The binder covered a largely helical surface of a DUF1492 domain-containing protein from Lactobacillales, where hydrophobic side chains lay among acidic ones. All structures and binding effects described here were computed, and none was measured.

Target sequence: MSEAKYLLQKIAFLDAEINSLIREHESVKSTLLKATDYSNEPVATTKRNTSEDKLVKLADKSSDIDLKIDELVDFKIMMGDYINRIEDIKYRIILREHYINGVPFSELPDVSDVIRYSERHLHRLHGEALLAFQEVLKDVS

Starting sequence of the 65-residue minibinder: SAIARALAIARRLAGSGSVRELRDALVAEGLIPDRDRPELQPPPSSPLGREYQRIELRARYVLRQ

Predicted structure:
Amino acid sequence: MSEAKYLLQKIAFLDAEINSLIREHESVKSTLLKATDYSNEPVATTKRNTSEDKLVKLADKSSDIDLKIDELVDFKIMMGDYINRIEDIKYRIILREHYINGVPFSELPDVSDVIRYSERHLHRLHGEALLAFQEVLKDVS
Amino acid sequence: SAIARALAIARRLAGSGSVRELRDALVAEGLIPDRDRPELQPPPSSPLGREYQRIELRARYVLRQ
Repeated sequence: MSEAKYLLQKIAFLDAEINSLIREHESVKSTLLKATDYSNEPVATTKRNTSEDKLVKLADKSSDIDLKIDELVDFKIMMGDYINRIEDIKYRIILREHYINGVPFSELPDVSDVIRYSERHLHRLHGEALLAFQEVLKDVS
Repeated sequence: SAIARALAIARRLAGSGSVRELRDALVAEGLIPDRDRPELQPPPSSPLGREYQRIELRARYVLRQ
């Protein structure tokens, strides 16, 4: 996998991480809601400590989500800046819409008349766009 | 806070609302800029531009729930 494709695909990785963190957060929250059930053995101190542990875990997960969203925002800004250095507008639109904005490859002709090409032609242009992005990477290192 | 207001909107739309409906509601509340008004678009790397991106991303993840 080329360096260009690896970096651009990292956006999807960060998005998947954020979704995973959100699902985990909802799981902890759901467990906390179930802890409102009473038990026959009232161990108030243990029950209070367990609730505090779950509240701490819930806050930690929320903070992790915020940090990962900041990472994704930072990364999208950086990738957008690199894409903006590509001379050809067709390549810029293809990379921005597909990787930054998450438009599926099959829907790219629908987002701009500039890239209204057949799927086969878009596939070739995508490869050319990645080569152009690789040239930008050489200049920023 | 702006994020809290955005999340409240997303929760109301969760399960039935679209990303477009969410974005329109966020614009109507002044929480993100209207994309059809380029004069309102801060530089993406500016503090305000980053805040708008965070607001929209946070709201979209809640909408997916």

The binder's third helix formed most of the starting interface. Its R50, R54, R58 and R64 made salt bridges with target D74, D70, D66 and D15, respectively. Between them, Q53, L57 and Y61 lay against mostly hydrophobic target residues. Each mutant was made from the running best and compared with it.

## Mutant 1: S45->R/L57->F/Q65->R

The binder with S45->R/L57->F/Q65->R was expected to be much weaker than the starting design. In helix 3, L57 had rested against target I69 and L72, while loop residues S45 and Q65 had grazed target I77 and touched target I22, respectively. The mutant could not be placed reliably, and no one change could be blamed.

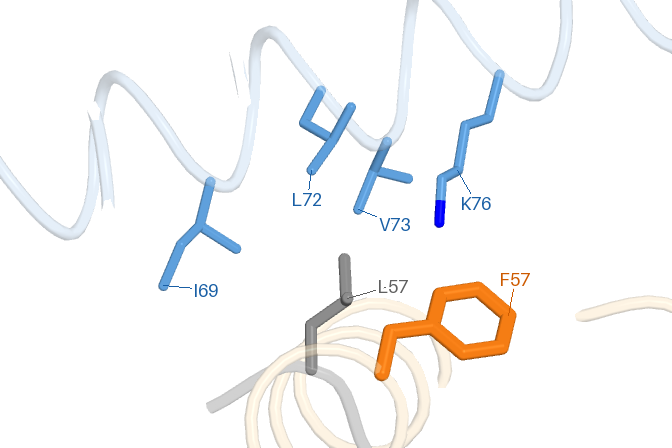
L57->F overlaid on the earlier pose near target I69, L72, V73 and K76, with the old side chain gray, the new one orange and target residues blue. These views use one predicted model apiece and draw its polar contacts as dashes; the text follows the consensus of the predictions, so the two can differ.

## Mutant 2: S45->A

S45->A left predicted binding essentially unchanged. Serine and alanine both only brushed target I77, suggesting that this loop's hydroxyl contributed little. The starting design remained the running best.

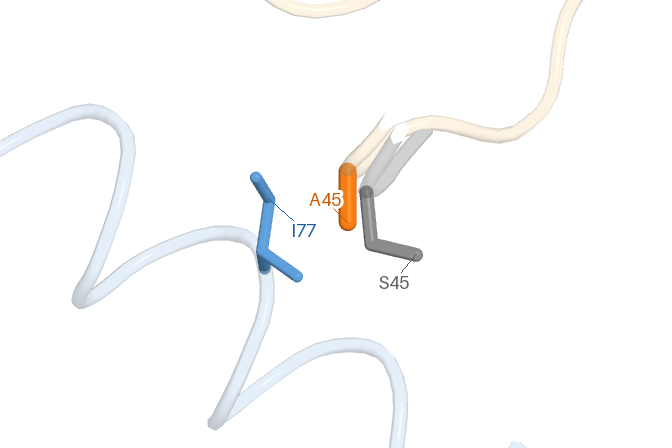
S45->A beside target I77.

## Mutant 3: Y61->M

Y61->M was expected to reduce affinity greatly. The tyrosine had hydrogen-bonded to target D15 and lain against D15, I18, N19, I22 and I69. Methionine offers neither a ring nor a good hydrogen-bond donor, which may explain why no dependable pose emerged.

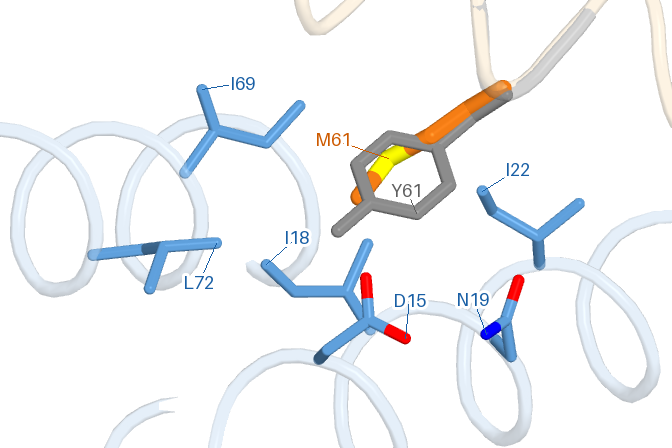
Y61->M overlaid on the earlier pose near target D15, I18, N19, I22 and I69.

## Mutant 4: R50->H/R58->D/R64->Q

R50->H/R58->D/R64->Q scored far below the running best. The changes removed the arginines paired with target D74, D66 and D15 and added a negative charge facing an acidic surface. Poorer charge matching was a plausible cause, but the pose was uncertain and the individual effects were inseparable.

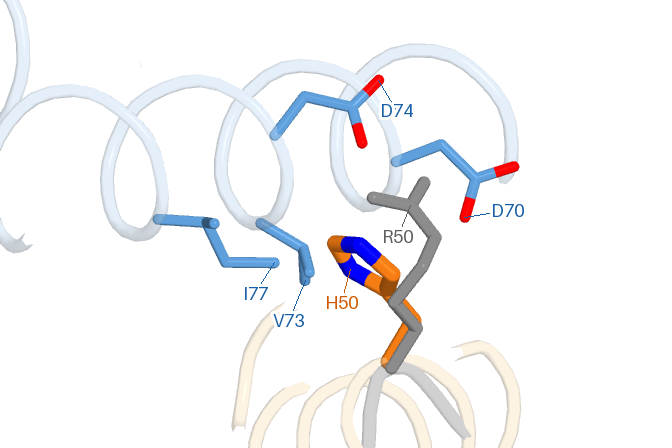
R50->H overlaid on the earlier pose near target D70, V73, D74 and I77.

## Mutant 5: R58->N

Predicted binding was sharply reduced by R58->N. Arginine had reached the carboxylate of target D66 while lying against target I69. Short, neutral asparagine was probably unable to fill either role, although its placement was too uncertain to confirm this.

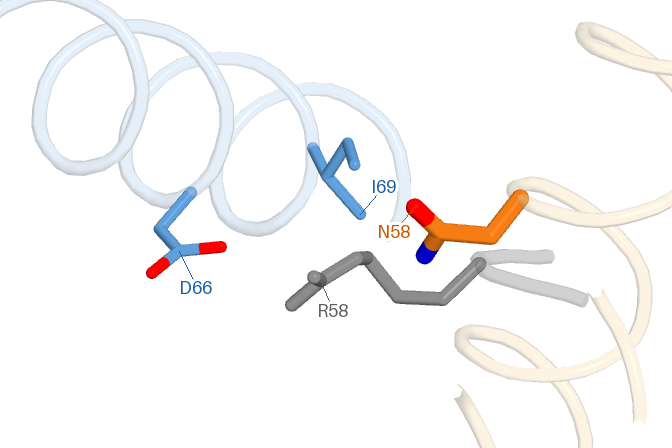
R58->N with target D66 and I69.

## Mutant 6: P44->M

The P44->M mutant was inferior by the score. This loop proline had only skimmed target I77, so its contacts did not explain the loss or the mutant's unreliable pose. Proline restricts the backbone and may have helped shape the loop.

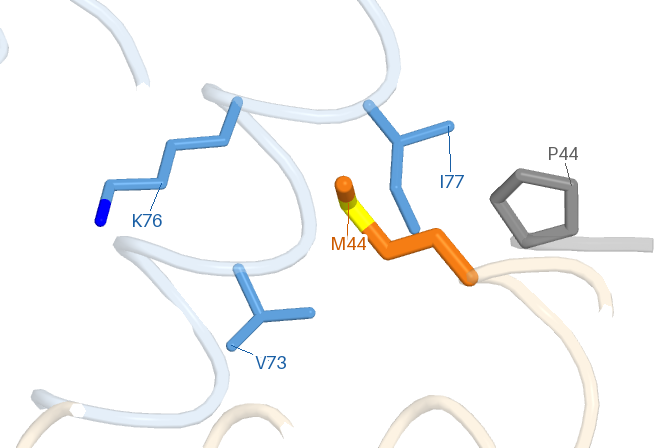
P44->M near target V73, K76 and I77.

## Mutant 7: Q53->M

Q53->M was expected to enhance affinity greatly. Glutamine in helix 3 had sat against target V73 and I77; methionine kept those contacts and added target K76. A flexible, nonpolar side chain probably suited the valine, isoleucine and hydrocarbon stem of the lysine better than an amide did. This mutant became the running best.

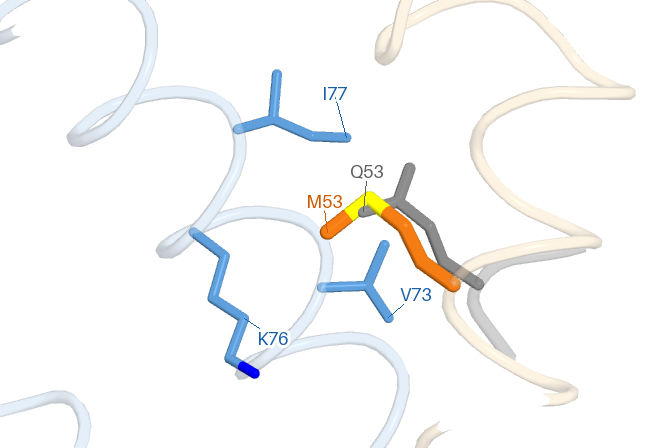
Q53->M with target V73, K76 and I77.

## Mutant 8: S18->T

With S18->T, predicted binding stayed about the same. Neither serine nor threonine at this loop position made lasting contact with the target, and the change was not kept.

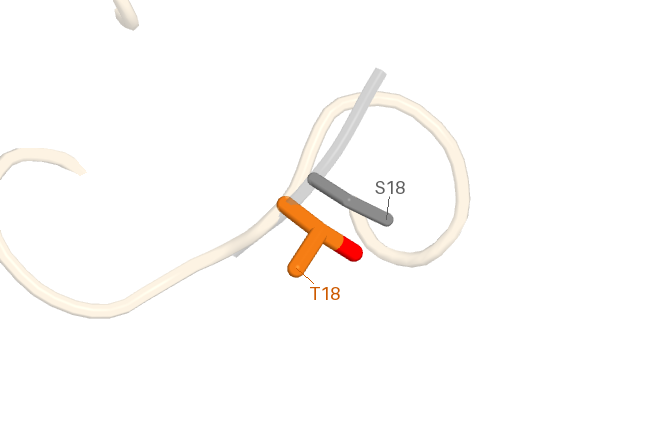
S18->T, with no target residue near enough to be drawn.

## Mutant 9: L57->Y

L57->Y was expected to give a much weaker binder. Leucine had contacted target L72 in the running best, and tyrosine touched both L72 and I69. The added contact brought no benefit, perhaps because a bulky ring with a polar tip fitted this hydrophobic spot poorly.

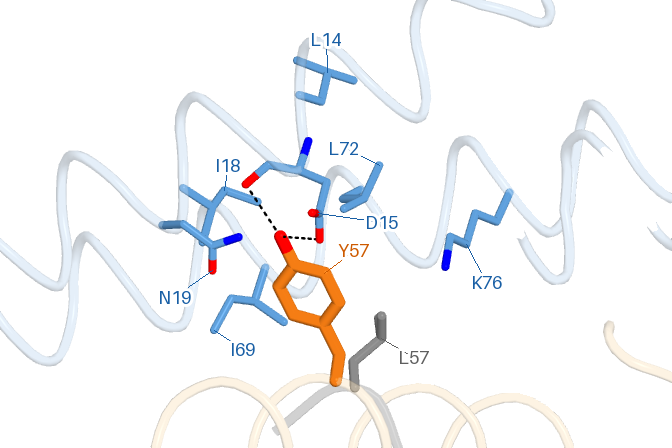
L57->Y among target D15, I18, N19, I69 and L72.

## Mutant 10: R35->K/R60->M/Q65->S

The combination R35->K/R60->M/Q65->S was far inferior by the score. In the running best, loop residue R35 formed a salt bridge with target E97, R60 sat near the like charge of target K76, and Q65 grazed target I22. None of the replacements held a steady contact. Any relief from repulsion was apparently outweighed, possibly by the lost salt bridge.

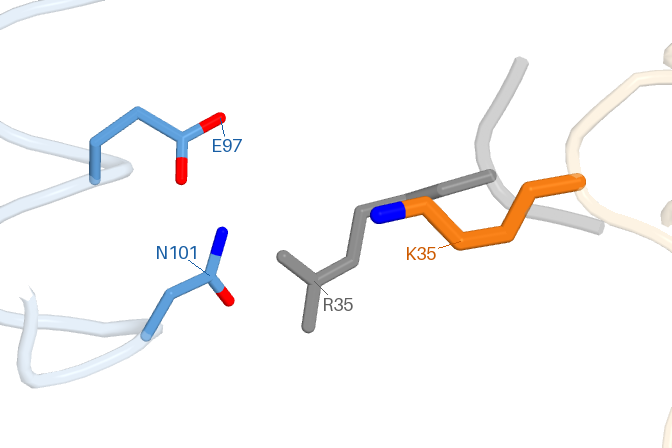
R35->K near target E97 and N101.

## Mutant 11: S45->P/L57->I/R64->L

S45->P/L57->I/R64->L greatly reduced predicted binding. The binder shifted: position 57 moved from target L72 to V73, position 45 brushed target D81 instead of I77, and position 64 lost its salt bridge with target D15. Binder P42 gained contact with target N84, which did not compensate. The cause could not be assigned to one change.

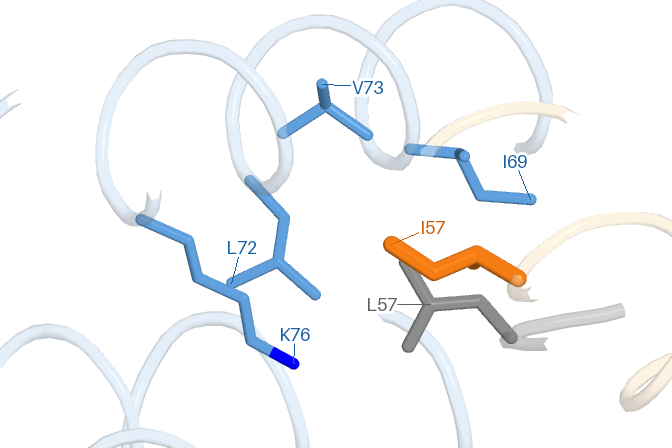
L57->I near target I69, L72, V73 and K76.

## Mutant 12: R35->T

R35->T scored far below the running best. Threonine lost the salt bridge with target E97 and made no stable contact in its place. Lysine had also lost this bridge in mutant 10, suggesting that arginine's reach and broad guanidinium group mattered as well as its charge.

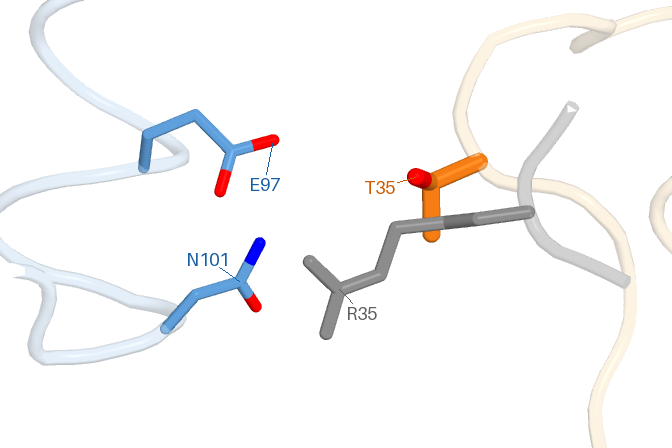
R35->T near target E97 and N101.

## Mutant 13: L57->I/R58->L/Q65->S

L57->I/R58->L/Q65->S was expected to weaken binding considerably. I57 still touched target L72 and L58 still touched target I69, but the salt bridge to target D66 and position 65's light contact with target I22 disappeared. As the pose moved, binder Y61 parted from target D15 and R50 from target I77. New contacts, from binder R20 to target D110 and R54 to target I69, did not make up the difference.

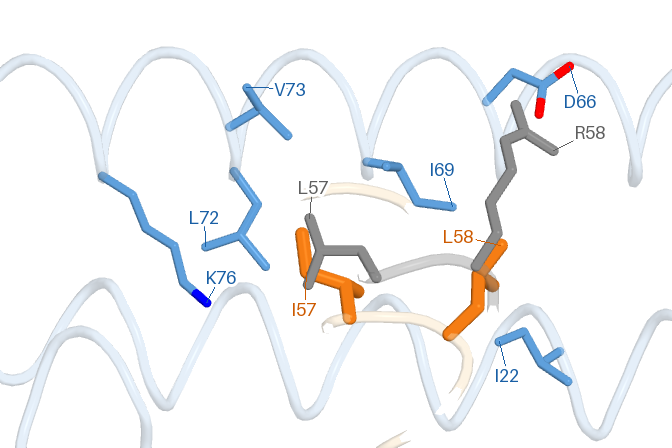
L57->I/R58->L near target I22, D66, I69 and L72.

## Mutant 14: R20->M/R50->K/L57->K

Predicted binding fell steeply with R20->M/R50->K/L57->K. K57 left target L72 for I69, forming a salt bridge with target D15 and a hydrogen bond with N19. K50 kept the bridge to target D74 but traded V73 and I77 for D70, and M20 lost arginine's faint contact with target D110 and V111.

In the shifted pose, binder M53 lost target K76 and I77, and Y61 lost its hydrogen bond to target D15. New salt bridges, including one from binder R11 to target E26, apparently could not offset the disturbed packing.

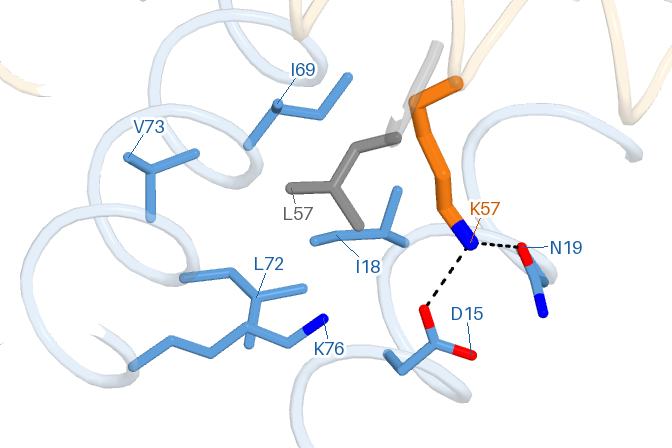
L57->K near target D15, N19, I69 and L72.

## Mutant 15: R20->K

R20->K scored about level with the running best and was not kept. Arginine in helix 2 had only skimmed target D110 and V111, so lysine's lack of steady contact seemed to cost little.

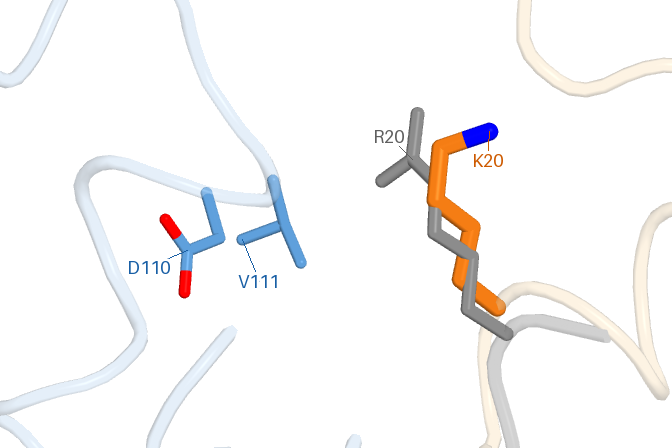
R20->K near target D110 and V111.

## Mutant 16: R58->K

R58->K was expected to reduce affinity. Lysine preserved both the salt bridge with target D66 and the contact with target I69, so the local contacts did not explain the decline. Elsewhere, binder R50 lost touch with target I77. Positive charge alone did not appear to replace this arginine.

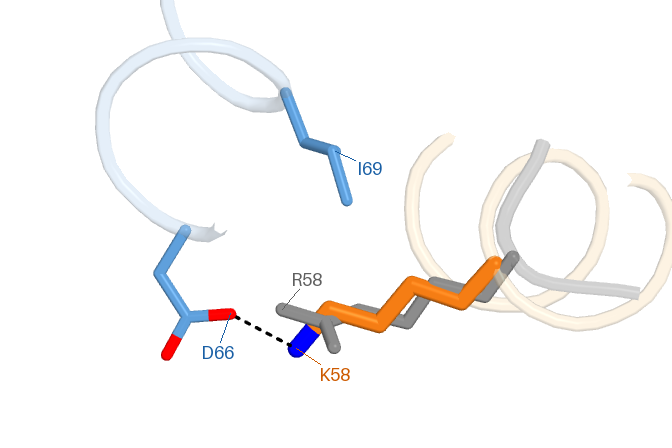
R58->K with target D66 and I69.

## Mutant 17: S18->T/R20->I/Y61->Q

S18->T/R20->I/Y61->Q was superior by the score and became the running best. T18 now touched target E107. Where R20 had only grazed the target, I20 lay against target V103 and E107 and hydrogen-bonded to E107 through its backbone. Neighboring binder V19 did likewise with E107 and met target V103 and P104.

Q61 gave up tyrosine's broad hydrophobic contact, but touched target N19 and hydrogen-bonded to the backbone of target D15, something methionine's side chain was ill equipped to do. Binder R58 lost its bridge to target D66, and R50 its contact with target I77. The new patch around helix 2 may have outweighed these losses. S18->T alone had been neutral, and neither of the other changes was tested singly, so the credit belonged to the set.

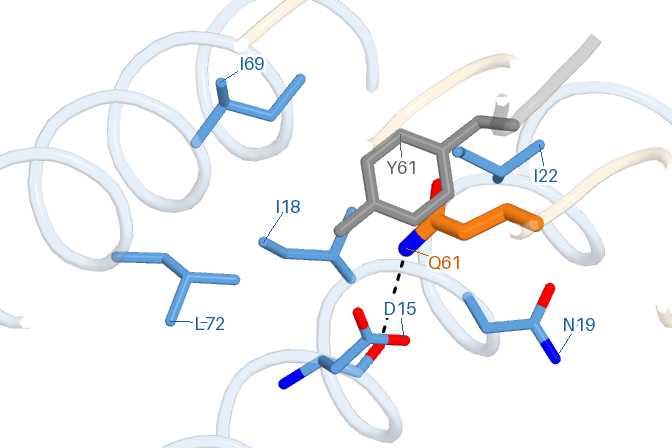
Y61->Q near target D15, I18, N19, I22 and I69.

## Mutant 18: R50->Q

The R50->Q mutant was expected to be a far weaker binder. Arginine had by now bridged both target D70 and D74 while resting against V73. Neutral glutamine cannot form salt bridges, which probably explained why the mutant had no trustworthy pose.

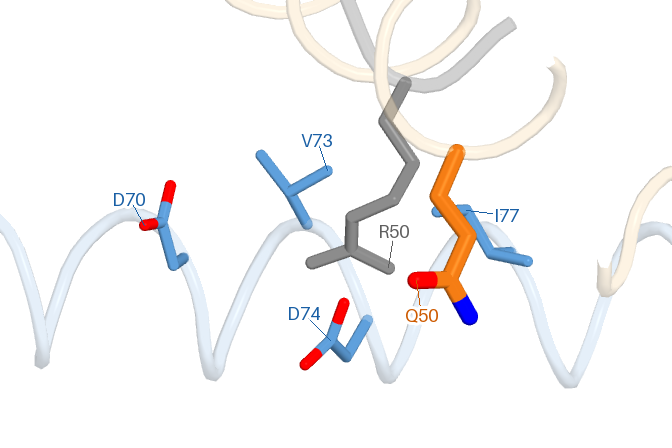
R50->Q near target D70, V73, D74 and I77.

## Mutant 19: R64->Q

Predicted binding was improved by R64->Q, and the change was kept. Glutamine gave up the salt bridge with target D15 and only brushed target G102 and P104. Binder Q61 gained contact with D15, while L57 lost contact with target I18. Binder R60 no longer sat by the like charge of target K76 and now paired with D15. This rearrangement may have relieved repulsion while keeping the aspartate satisfied. The same change had scored poorly in mutant 4, but with other changes and in a different background.

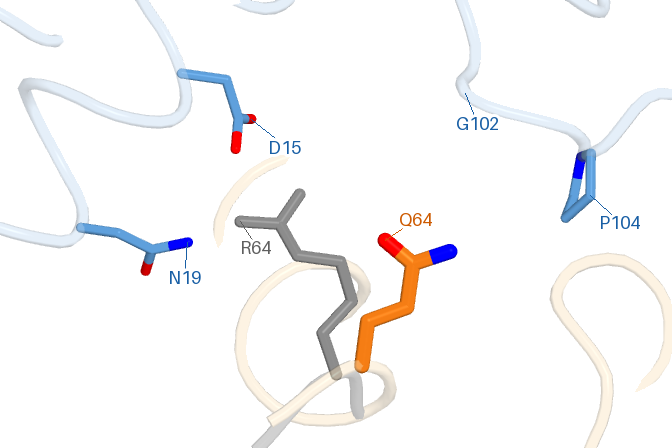
R64->Q near target D15, N19, G102 and P104.

## What the target wants from a binder

Mutant 19 was the best design overall. It carried S18->T/R20->I/Q53->M/Y61->Q/R64->Q, had a confidently modelled interface and scored far above the start.

Final sequence: SAIARALAIARRLAGSGTVIELRDALVAEGLIPDRDRPELQPPPSSPLGREYMRIELRARQVLQQ

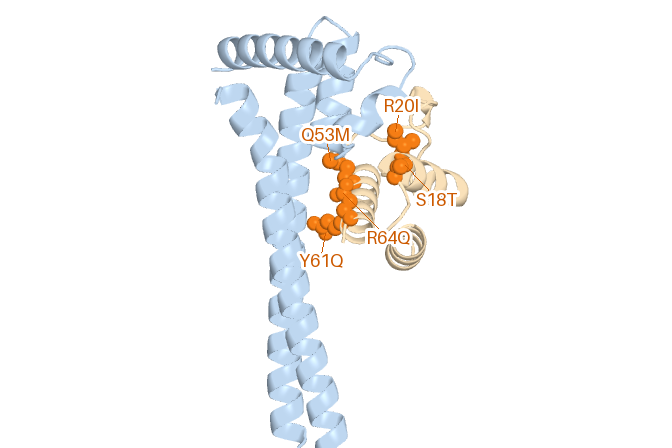
The final complex, with the target pale blue, the binder pale orange and the side chains that differ from the start as orange spheres.

The predictions favored a hydrophobic center on binder helix 3, with methionine at 53 against target V73, K76 and I77, and leucine at 57 against target L72. Around it they favored arginine at 50, paired with target D70 and D74, and at 35 and 58, even though these ended up contacting target N101 and I22 instead of their earlier partners. Binder R23 and R54 also bridged target E97 and D70, but were never varied.

Near target D15, the favored arrangement was a hydrogen-bonding side chain at binder position 61, arginine at 60 and neutral glutamine at 64. Binder T18, V19 and I20 supplied a further patch, with nonpolar contacts to target V103 and P104 and backbone hydrogen bonds to target E107.

The predictions argued against tyrosine at binder position 57, methionine at 44 or 61, and replacing the arginines at 35, 50 or 58. No mutant that altered L57 scored well, and extra contacts or salt bridges did not rescue any mutant whose pose had shifted.